# Side-chain replacements in an antibody Fv against a PD-(D/E)XK nuclease family protein

The target was a PD-(D/E)XK nuclease family protein from Gammaproteobacteria, possibly a single domain of it: FTAASRAEVPIAGRLNGRPVSGQIDRLIIEPGRIIIADFKTNDPAPGHPAEVPEAYVTQLALYRALLALIHADRPIEAWLVWT

The starting antibody Fv was: VH: QVQLVQSGAEVKKPGSSVKVSCKASGGTFSHYALSWVRQAPGQGLEWMGWINSILGTTNYAQKFQGRVIITADESSNTAYMELNSLKSEDTAVYYCAKRLAEAESEELTISLSALDIWGQGTMVTVSS VL: DIVLTQTPLSLPVSLGDQASISCRSSQSVVDSDGNTLFHWYLQKPGQSPKLLIYKVSNRFSGVPDRFSGSGSGTDFTLKISRVEAEDLGVYFCSQDDEQQQFTFGAGTKLELK

A model of the two together, with the target as the first chain:
């Protein structure tokens, strides 16, 4: 990760009145895009995108939705990375 | 700077529908929490509803529930407000407006509040 | 539903006067997190509304410091220390709730005597 990246970034807010809170494993802000990355240490990496737990997808979608509210100028990509 | 540009004035008959567009420039529309607000001639402001386009979720004022449909098209960077079963009382200027979003610290505690950027308004006249 | 009652509905002034506009909420507008989501807008003739004050007392970017907001609970006030010609128009208070719905006051027309 570059010098522009931040680790373990707390995030909180409300979406349609619903409280959302959590922590972004890695936040990378580039001129053309923003990346939120979540590193999973689960032993079996999924062999197919459909095997990704829905809770991981939903969590990243909520973080992306919150972050988009303050970064309206560029796209936000969400990455799940198995190590 | 972000700007919201709305479609032009419309004249409609009672019982018909109108669909007003709101196009964002200077940003990615899908990142906006947009509200629609109307103002009848000589009257105050009336909130109609809002959309979070990333989640695809909407919230409508009770008065307009069942008659208003707010949508967004990310590919065209445009939101729409459709009002059905028009009556003469629906004659108004219709505005789209963006919610102010702030992060309150190095921790990304994000809150929404007031309407900070407004479109120019779209006059809709309902007459027979 | 929350009702916002503005007083006065019309406020005649001379340029240079201090002006004060009140807005009363039918219920508390403090959310469960302790935030008071209460705002003020100015609409000049033929223009869209513009944000002046958000969260009771925060001036929006570019708003002159002669504008100030205050209040708590259900009673809120917008003050203009020295009215200028560009300040004439209709002032609206507004609030949003935890369901993120908006309510507006009926407006106060600031106009020359």
């Amino acid at each position: 990760f570059t010098a522009a990246s931040r680790a373990e970034v707390p995030i909180a807010g409300r979406l349609n009145g619903r409280p959302v809170s959590g922590q972004i494993d890695r936040l990378i802000i580039e001129p053309g895009r923003i990346i939120i990355a979540d590193f999973k240490t689960n032993d079996p990496a999924p062999g197919h995108p459909a095997e990704v737990p829905e809770a991981y997808v939903t969590q990243l979608a909520l973080y992306r939705a919150l972050l988009a509210l303050i970064h309206a100028d560029r796209p936000i990509e969400a990455w799940l990375v198995w190590t | 700077q972000v700007q919201l540009v709305q479609s032009g004035a419309e004249v409609k008959k009672p019982g018909s529908s109108v669909k007003v567009s709101c196009k964002a420039s200077g940003g990615t529309f899908s990142h906006y929490a947009l509200s629609w607000v109307r103002q009848a001639p000589g009257q105050g402001l009336e909130w109609m509803g809002w959309i979070n386009s990333i989640l695809g979720t909407t919230n409508y004022a009770q008065k307009f529930q069942g008659r208003v449909i707010i949508t967004a098209d990310e590919s065209s960077n445009t939101a729409y407000m459709e009002l059905n079963s028009l009556k003469s009382e629906d004659t108004a200027v219709y505005y789209c407006a963006k919610r102010l979003a702030e992060a309150e610290s190095e921790e990304l505690t994000i809150s929404l509040s007031a309407l900070d950027i407004w479109g120019q308004g779209t006059m809709v006249t309902v007459s027979s | 539903d929350i009702v916002l009652t503005q007083t006065p509905l019309s406020l005649p002034v001379s340029l240079g006067d201090q002006a004060s506009i009140s807005c009363r909420s039918s219920q508390s507008v403090v959310d469960s997190d302790g935030n008071t989501l209460f705002h003020w807008y100015l609409q000049k003739p033929g223009q869209s509304p513009k944000l002046l004050i958000y969260k009771v007392s925060n001036r929006f970017s570019g708003v002159p410091d002669r504008f100030s907001g205050s209040g708590s609970g259900t009673d809120f006030t917008l003050k203009i220390s020295r009215v200028e010609a560009e300040d004439l128009g209709v002032y609206f208070c507004s609030q949003d709730d935890e369901q993120q719905q908006f309510t507006f006051g009926a407006g106060t027309k600031l106009e020359l005597k």

The site comprised a target strand (V9 to L15), the following loop (N16, G17), a helix (A61 to I70) and the loop beyond it (H71 to P75). Antibody residues are marked heavy or light and numbered sequentially along each chain; unmarked residues are the target's. All structures and binding effects were computed, making them plausible estimates rather than measurements. Each trial modified the best design so far, the incumbent, and was compared with it.

## Trial 1: heavy T28I, E107L and L112P

Heavy T28 shared a backbone hydrogen bond with A72, heavy E107 lay against P10, and heavy L112 against L69. Replacing all three was expected to leave affinity about the same, and the incumbent stayed. Heavy I28 kept the bond and added packing from A72 to P75, while the other two positions lost their packing. Gains and losses may have cancelled.

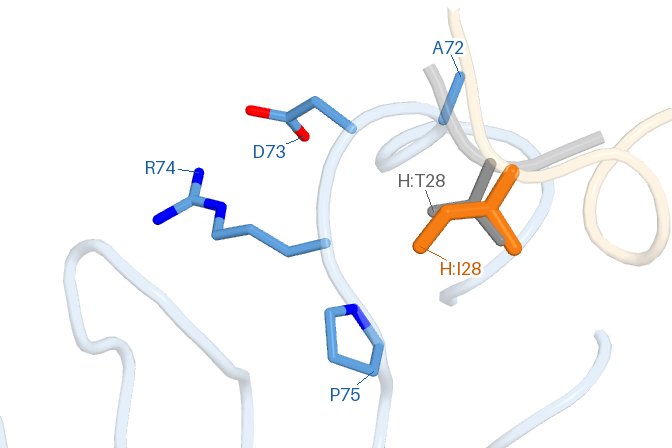
Heavy T28I beside A72 to P75, with the old side chain gray, the new one orange and target residues blue. Each close-up shows one of several predicted models, with close polar atoms joined by dashes; the discussion ignores those that don't recur across predictions.

## Trial 2: heavy L108F and L112R

Heavy L108 touched V9 and I11 and paired its backbone with P10 and A12; heavy L112 touched L69. The replacements were expected to reduce affinity and were dropped. The variant could not be placed reliably. A ring may have crowded the strand, or arginine may have suited nonpolar L69 poorly.

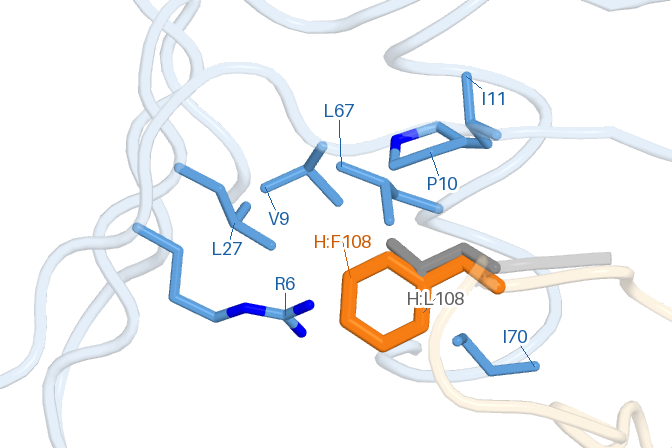
Heavy L108F among V9, P10, I11, L67 and I70.

## Trial 3: heavy L55R, T57Y and I110E

Heavy L55 contacted L15 and A65, and heavy T57 hydrogen-bonded to N16. Heavy I110, backbone-bonded to A12, sat among I11, L66, L69 and I70. Reduced affinity was expected, so the incumbent stood. No dependable binding geometry emerged, but putting charges on hydrophobic surfaces was a plausible cost.

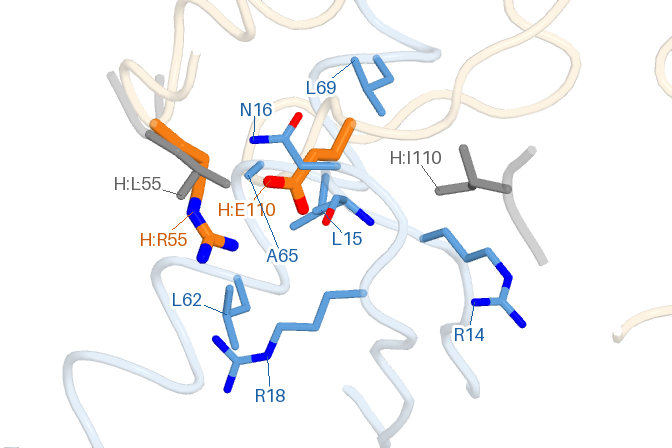
Heavy I110E and L55R, laid onto the earlier design's pose, near R14, L15, A65 and L69.

## Trial 4: heavy T28I

Heavy T28 had held A72 through its backbone alone. This single replacement was expected to enhance affinity and was carried forward. Isoleucine preserved the bond and rested against D73, R74 and P75, probably burying more nonpolar surface. Its companions in trial 1 had apparently offset this benefit.

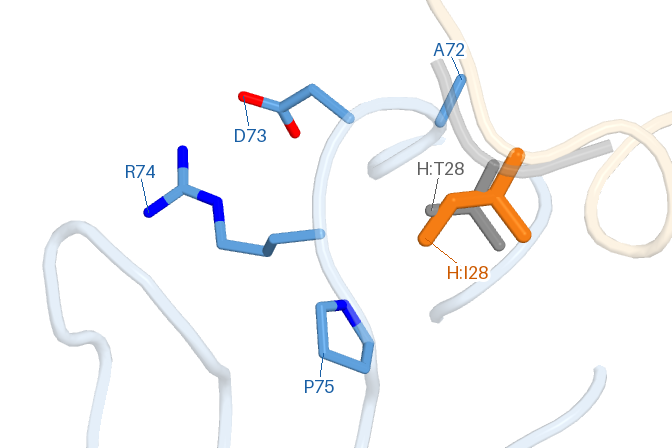
Heavy T28I with A72, D73, R74 and P75.

## Trial 5: heavy L55V and I110F

Heavy L55 met L15 and A65, while heavy I110 met L66, L69 and I70. The pair of replacements was expected to reduce affinity greatly and was discarded. The complex was too uncertain to interpret. Since both positions stayed hydrophobic, size or shape presumably mattered.

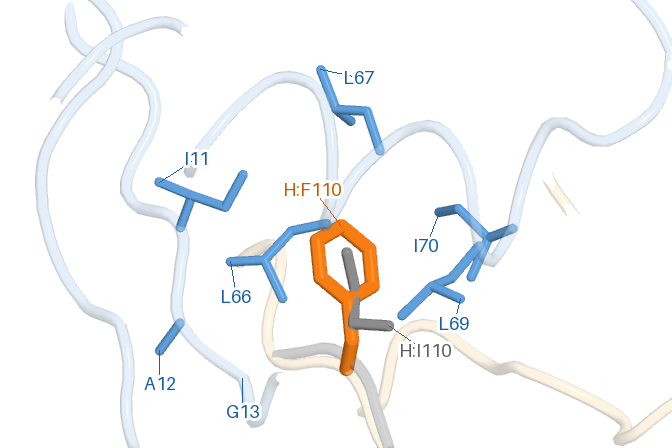
Heavy I110F amid I11, L66, L69 and I70.

## Trial 6: heavy G27S, A101V and T109V

Heavy A101 rested on L69, whereas heavy G27 only grazed A72 and heavy T109 grazed A12. A large reduction in affinity was expected, and the incumbent remained. Without a trustworthy structure, crowding at L69 and lost glycine flexibility were only possible explanations.

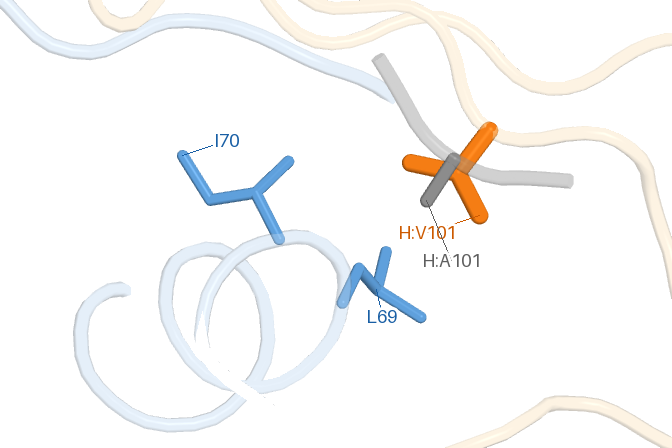
Heavy A101V next to L69 and I70.

## Trial 7: heavy H31N and T109I

Heavy H31 touched A68, A72 and I76 and hydrogen-bonded to the H71 backbone; heavy T109 hardly reached A12. Expected affinity scarcely moved, and neither replacement was kept. Heavy N31 added a bond to the R74 backbone but gave up packing with A72 and I76, perhaps an even exchange. Heavy I109 stayed peripheral.

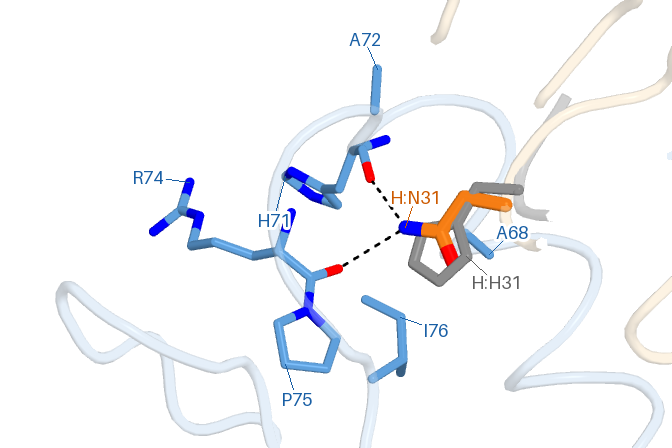
Heavy H31N near A68, H71, A72, R74 and I76.

## Trial 8: heavy Y32P and T57S

Heavy Y32 lay against A72, and heavy T57 both touched and hydrogen-bonded to N16. These replacements were expected to reduce affinity and were set aside. Heavy P32 met A68 and L69, and heavy S57 kept only the bond. Despite gains elsewhere, including a salt bridge from heavy E74 to R64, heavy H31 lost A68 and H71, and heavy I28 lost R74. Proline may have distorted CDR-H1.

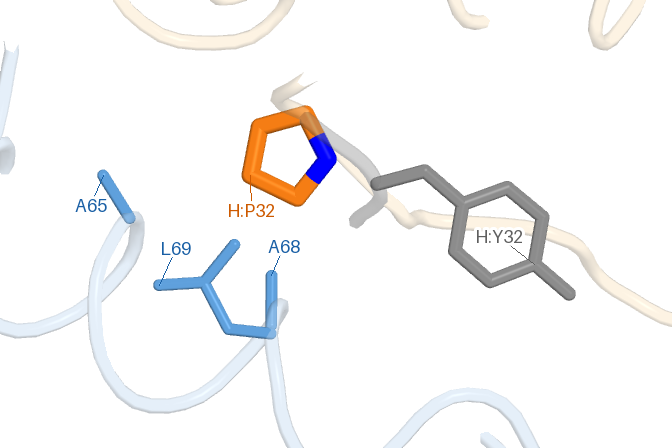
Heavy Y32P near A65, A68 and L69, with the old binder laid onto the new pose.

## Trial 9: light S32I and E98Y

Both original residues engaged R14, light S32 by a hydrogen bond and light E98 by a salt bridge. No clear change in affinity was expected, leaving the incumbent in place. Both new side chains packed against R14, which may have compensated for the lost polar interactions.

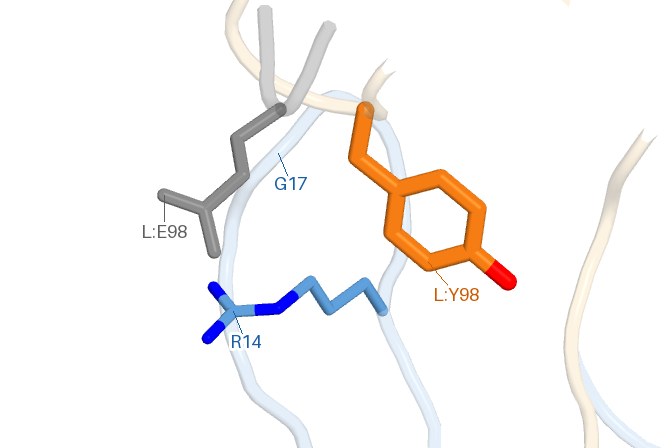
Light E98Y with R14 and G17.

## Trial 10: heavy A33L and I54L

Heavy A33 brushed L69, and heavy I54 sat against A65. Together the replacements were expected to enhance affinity, and both entered the incumbent. Heavy L33 still only brushed L69, heavy L54 lightly touched R64, A65 and A68, and heavy A103 lost contact with I70. These contacts did not explain the gain.

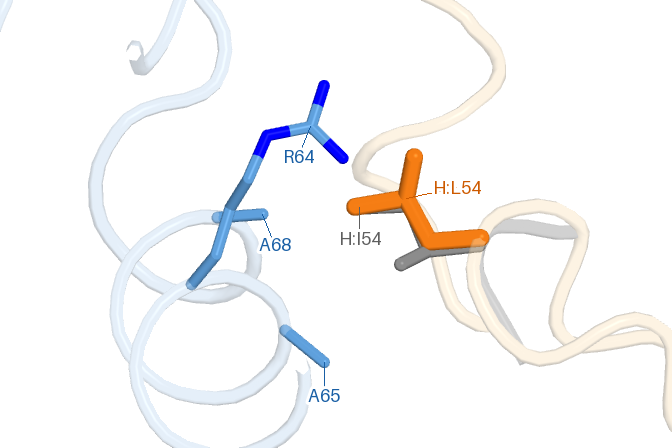
Heavy I54L alongside R64, A65 and A68.

## Trial 11: light S32D

Light S32 hydrogen-bonded to R14. Aspartate was expected to make little difference to affinity and was not adopted. It formed no lasting target contact despite its complementary charge, suggesting, like trial 9, that the serine's bond was dispensable.

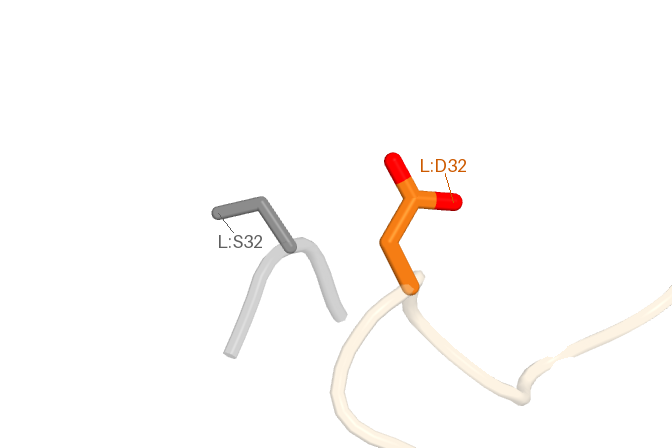
Light S32D, with the old binder laid onto the new pose and no target residue close enough to draw.

## Trial 12: heavy F29I, H31N and E106D

Heavy F29 had no stable target contact, and heavy E106 skimmed R6. Heavy H31 touched A68 and I76 and bonded to the H71 backbone. Enhanced affinity was expected, and all three replacements were retained. Heavy N31 kept A68, released I76 and bonded to both the H71 and R74 backbones, while the other two gained no contacts. The same bonds had brought no net benefit in trial 7, so asparagine alone could not be credited.

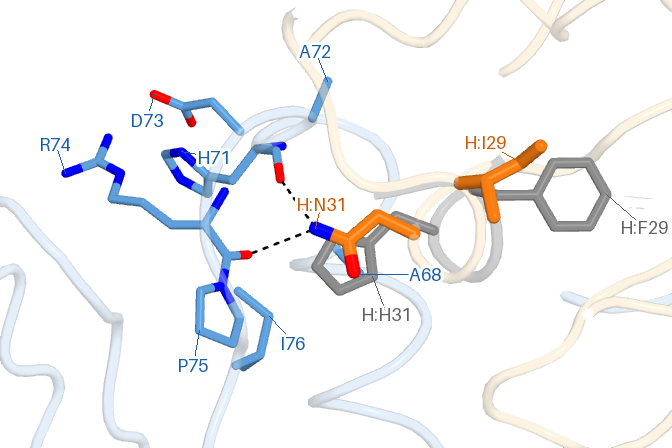
Heavy H31N and F29I with A68 and H71 to I76.

## Trial 13: heavy Y32I and N52F

Heavy Y32 rested on A72, while heavy N52 only just reached L15 and A65. This combination was expected to enhance affinity and became the incumbent. Heavy F52 packed against A65 and L69; heavy I32 largely released A72, which heavy N31 now touched. Covering the nonpolar helix face with a ring was a likely contribution, though it was not tested alone.

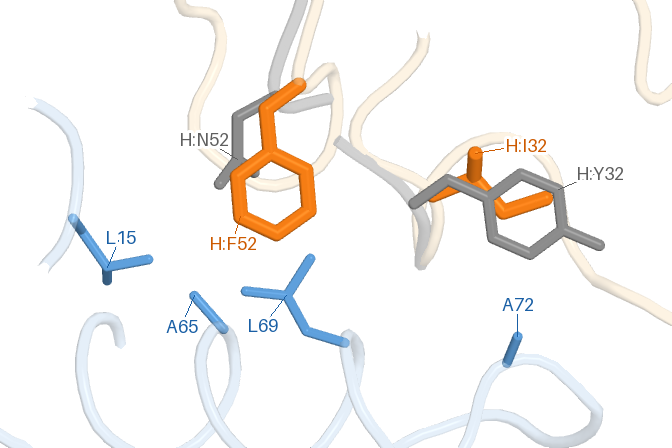
Heavy N52F and Y32I with L15, A65, L69 and A72.

## Trial 14: heavy I28V and F52R

Heavy I28 spanned D73 to P75, and heavy F52 covered A65 and L69. Replacing them was expected to reduce affinity, so both stayed. Heavy V28 kept its backbone bond but packed only against R74. Heavy R52 left A65, touched L15 and L69, and hydrogen-bonded to N16. The new interactions apparently failed to repay the lost packing.

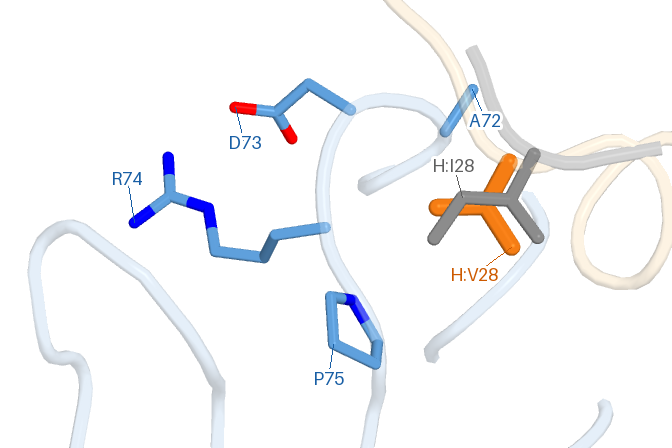
Heavy I28V beside A72 to P75.

## Trial 15: heavy G26F and T109V

Heavy G26 and heavy T109 made glancing contact with D73 and A12, respectively. Affinity was expected to remain much as before, and the incumbent was unchanged. Both contacts stayed marginal. This tolerance suggested that heavy T109V had not been the main liability in trial 6.

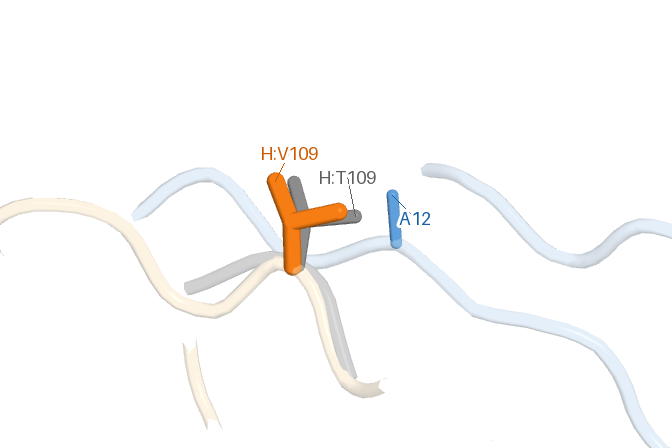
Heavy T109V near A12.

## Trial 16: heavy N31T and L55F

Heavy N31 touched A68 and A72 and bonded to the H71 and R74 backbones; heavy L55 touched A65. The replacements were expected to reduce affinity sharply and were rejected. Heavy T31 bonded to the A72 backbone instead. Heavy F55 reached L15, L62 and A65, but heavy W50 lost N16, heavy L54 lost A65 and light E98 lost packing with R14. The altered hydrogen bonding, displacement by the ring, or both could have been responsible.

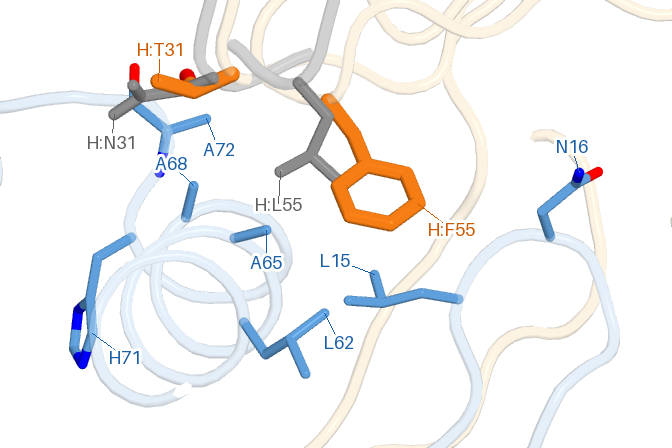
Heavy N31T and L55F with L15, L62, A65, A68, H71 and A72.

## The resulting design

The best design came from trial 13 and carried heavy T28I, F29I, H31N, Y32I, A33L, N52F, I54L and E106D. Together these were expected to enhance affinity greatly over the start, although the interface was predicted with only moderate confidence.

Its sequence was: VH: QVQLVQSGAEVKKPGSSVKVSCKASGGIISNILLSWVRQAPGQGLEWMGWIFSLLGTTNYAQKFQGRVIITADESSNTAYMELNSLKSEDTAVYYCAKRLAEAESDELTISLSALDIWGQGTMVTVSS VL: DIVLTQTPLSLPVSLGDQASISCRSSQSVVDSDGNTLFHWYLQKPGQSPKLLIYKVSNRFSGVPDRFSGSGSGTDFTLKISRVEAEDLGVYFCSQDDEQQQFTFGAGTKLELK

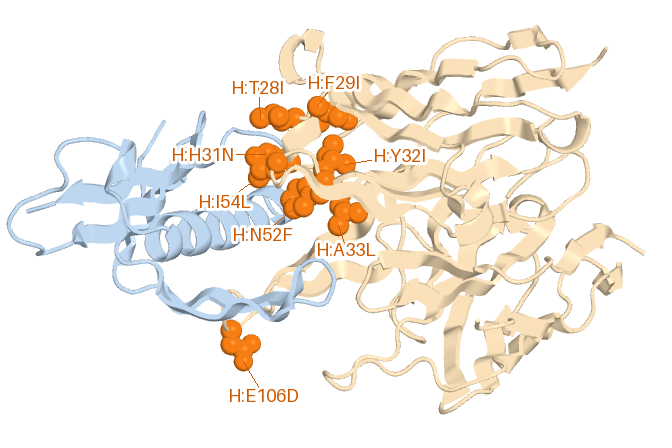
The whole final complex, with the target pale blue, the binder pale orange and side chains differing from the start as orange spheres.

## What the predictions favored

Along the target's H71 to P75 loop, the predictions favored isoleucine at heavy 28, the only benefit isolated by a single replacement, and a side chain able to bond to the H71 backbone at heavy 31, such as asparagine. On the helix they favored nonpolar cover: phenylalanine at heavy 52, leucines at heavy 54, 55 and 112, and a small alanine at heavy 101. Aliphatic heavy L108 and I110 held the strand through packing and backbone bonds to A12. Around R14 and N16, heavy W50 supplied packing, and light D33 and Q100 polar bonds, though none was varied.

Designs fared worse when they included charges at heavy 52, 55, 110 or 112, larger side chains at heavy 55, 101, 108 or 110, or proline at heavy 32, although each warning came from combined replacements. Heavy 26 and 109 and light 32 and 98 appeared tolerant but offered no predicted gain.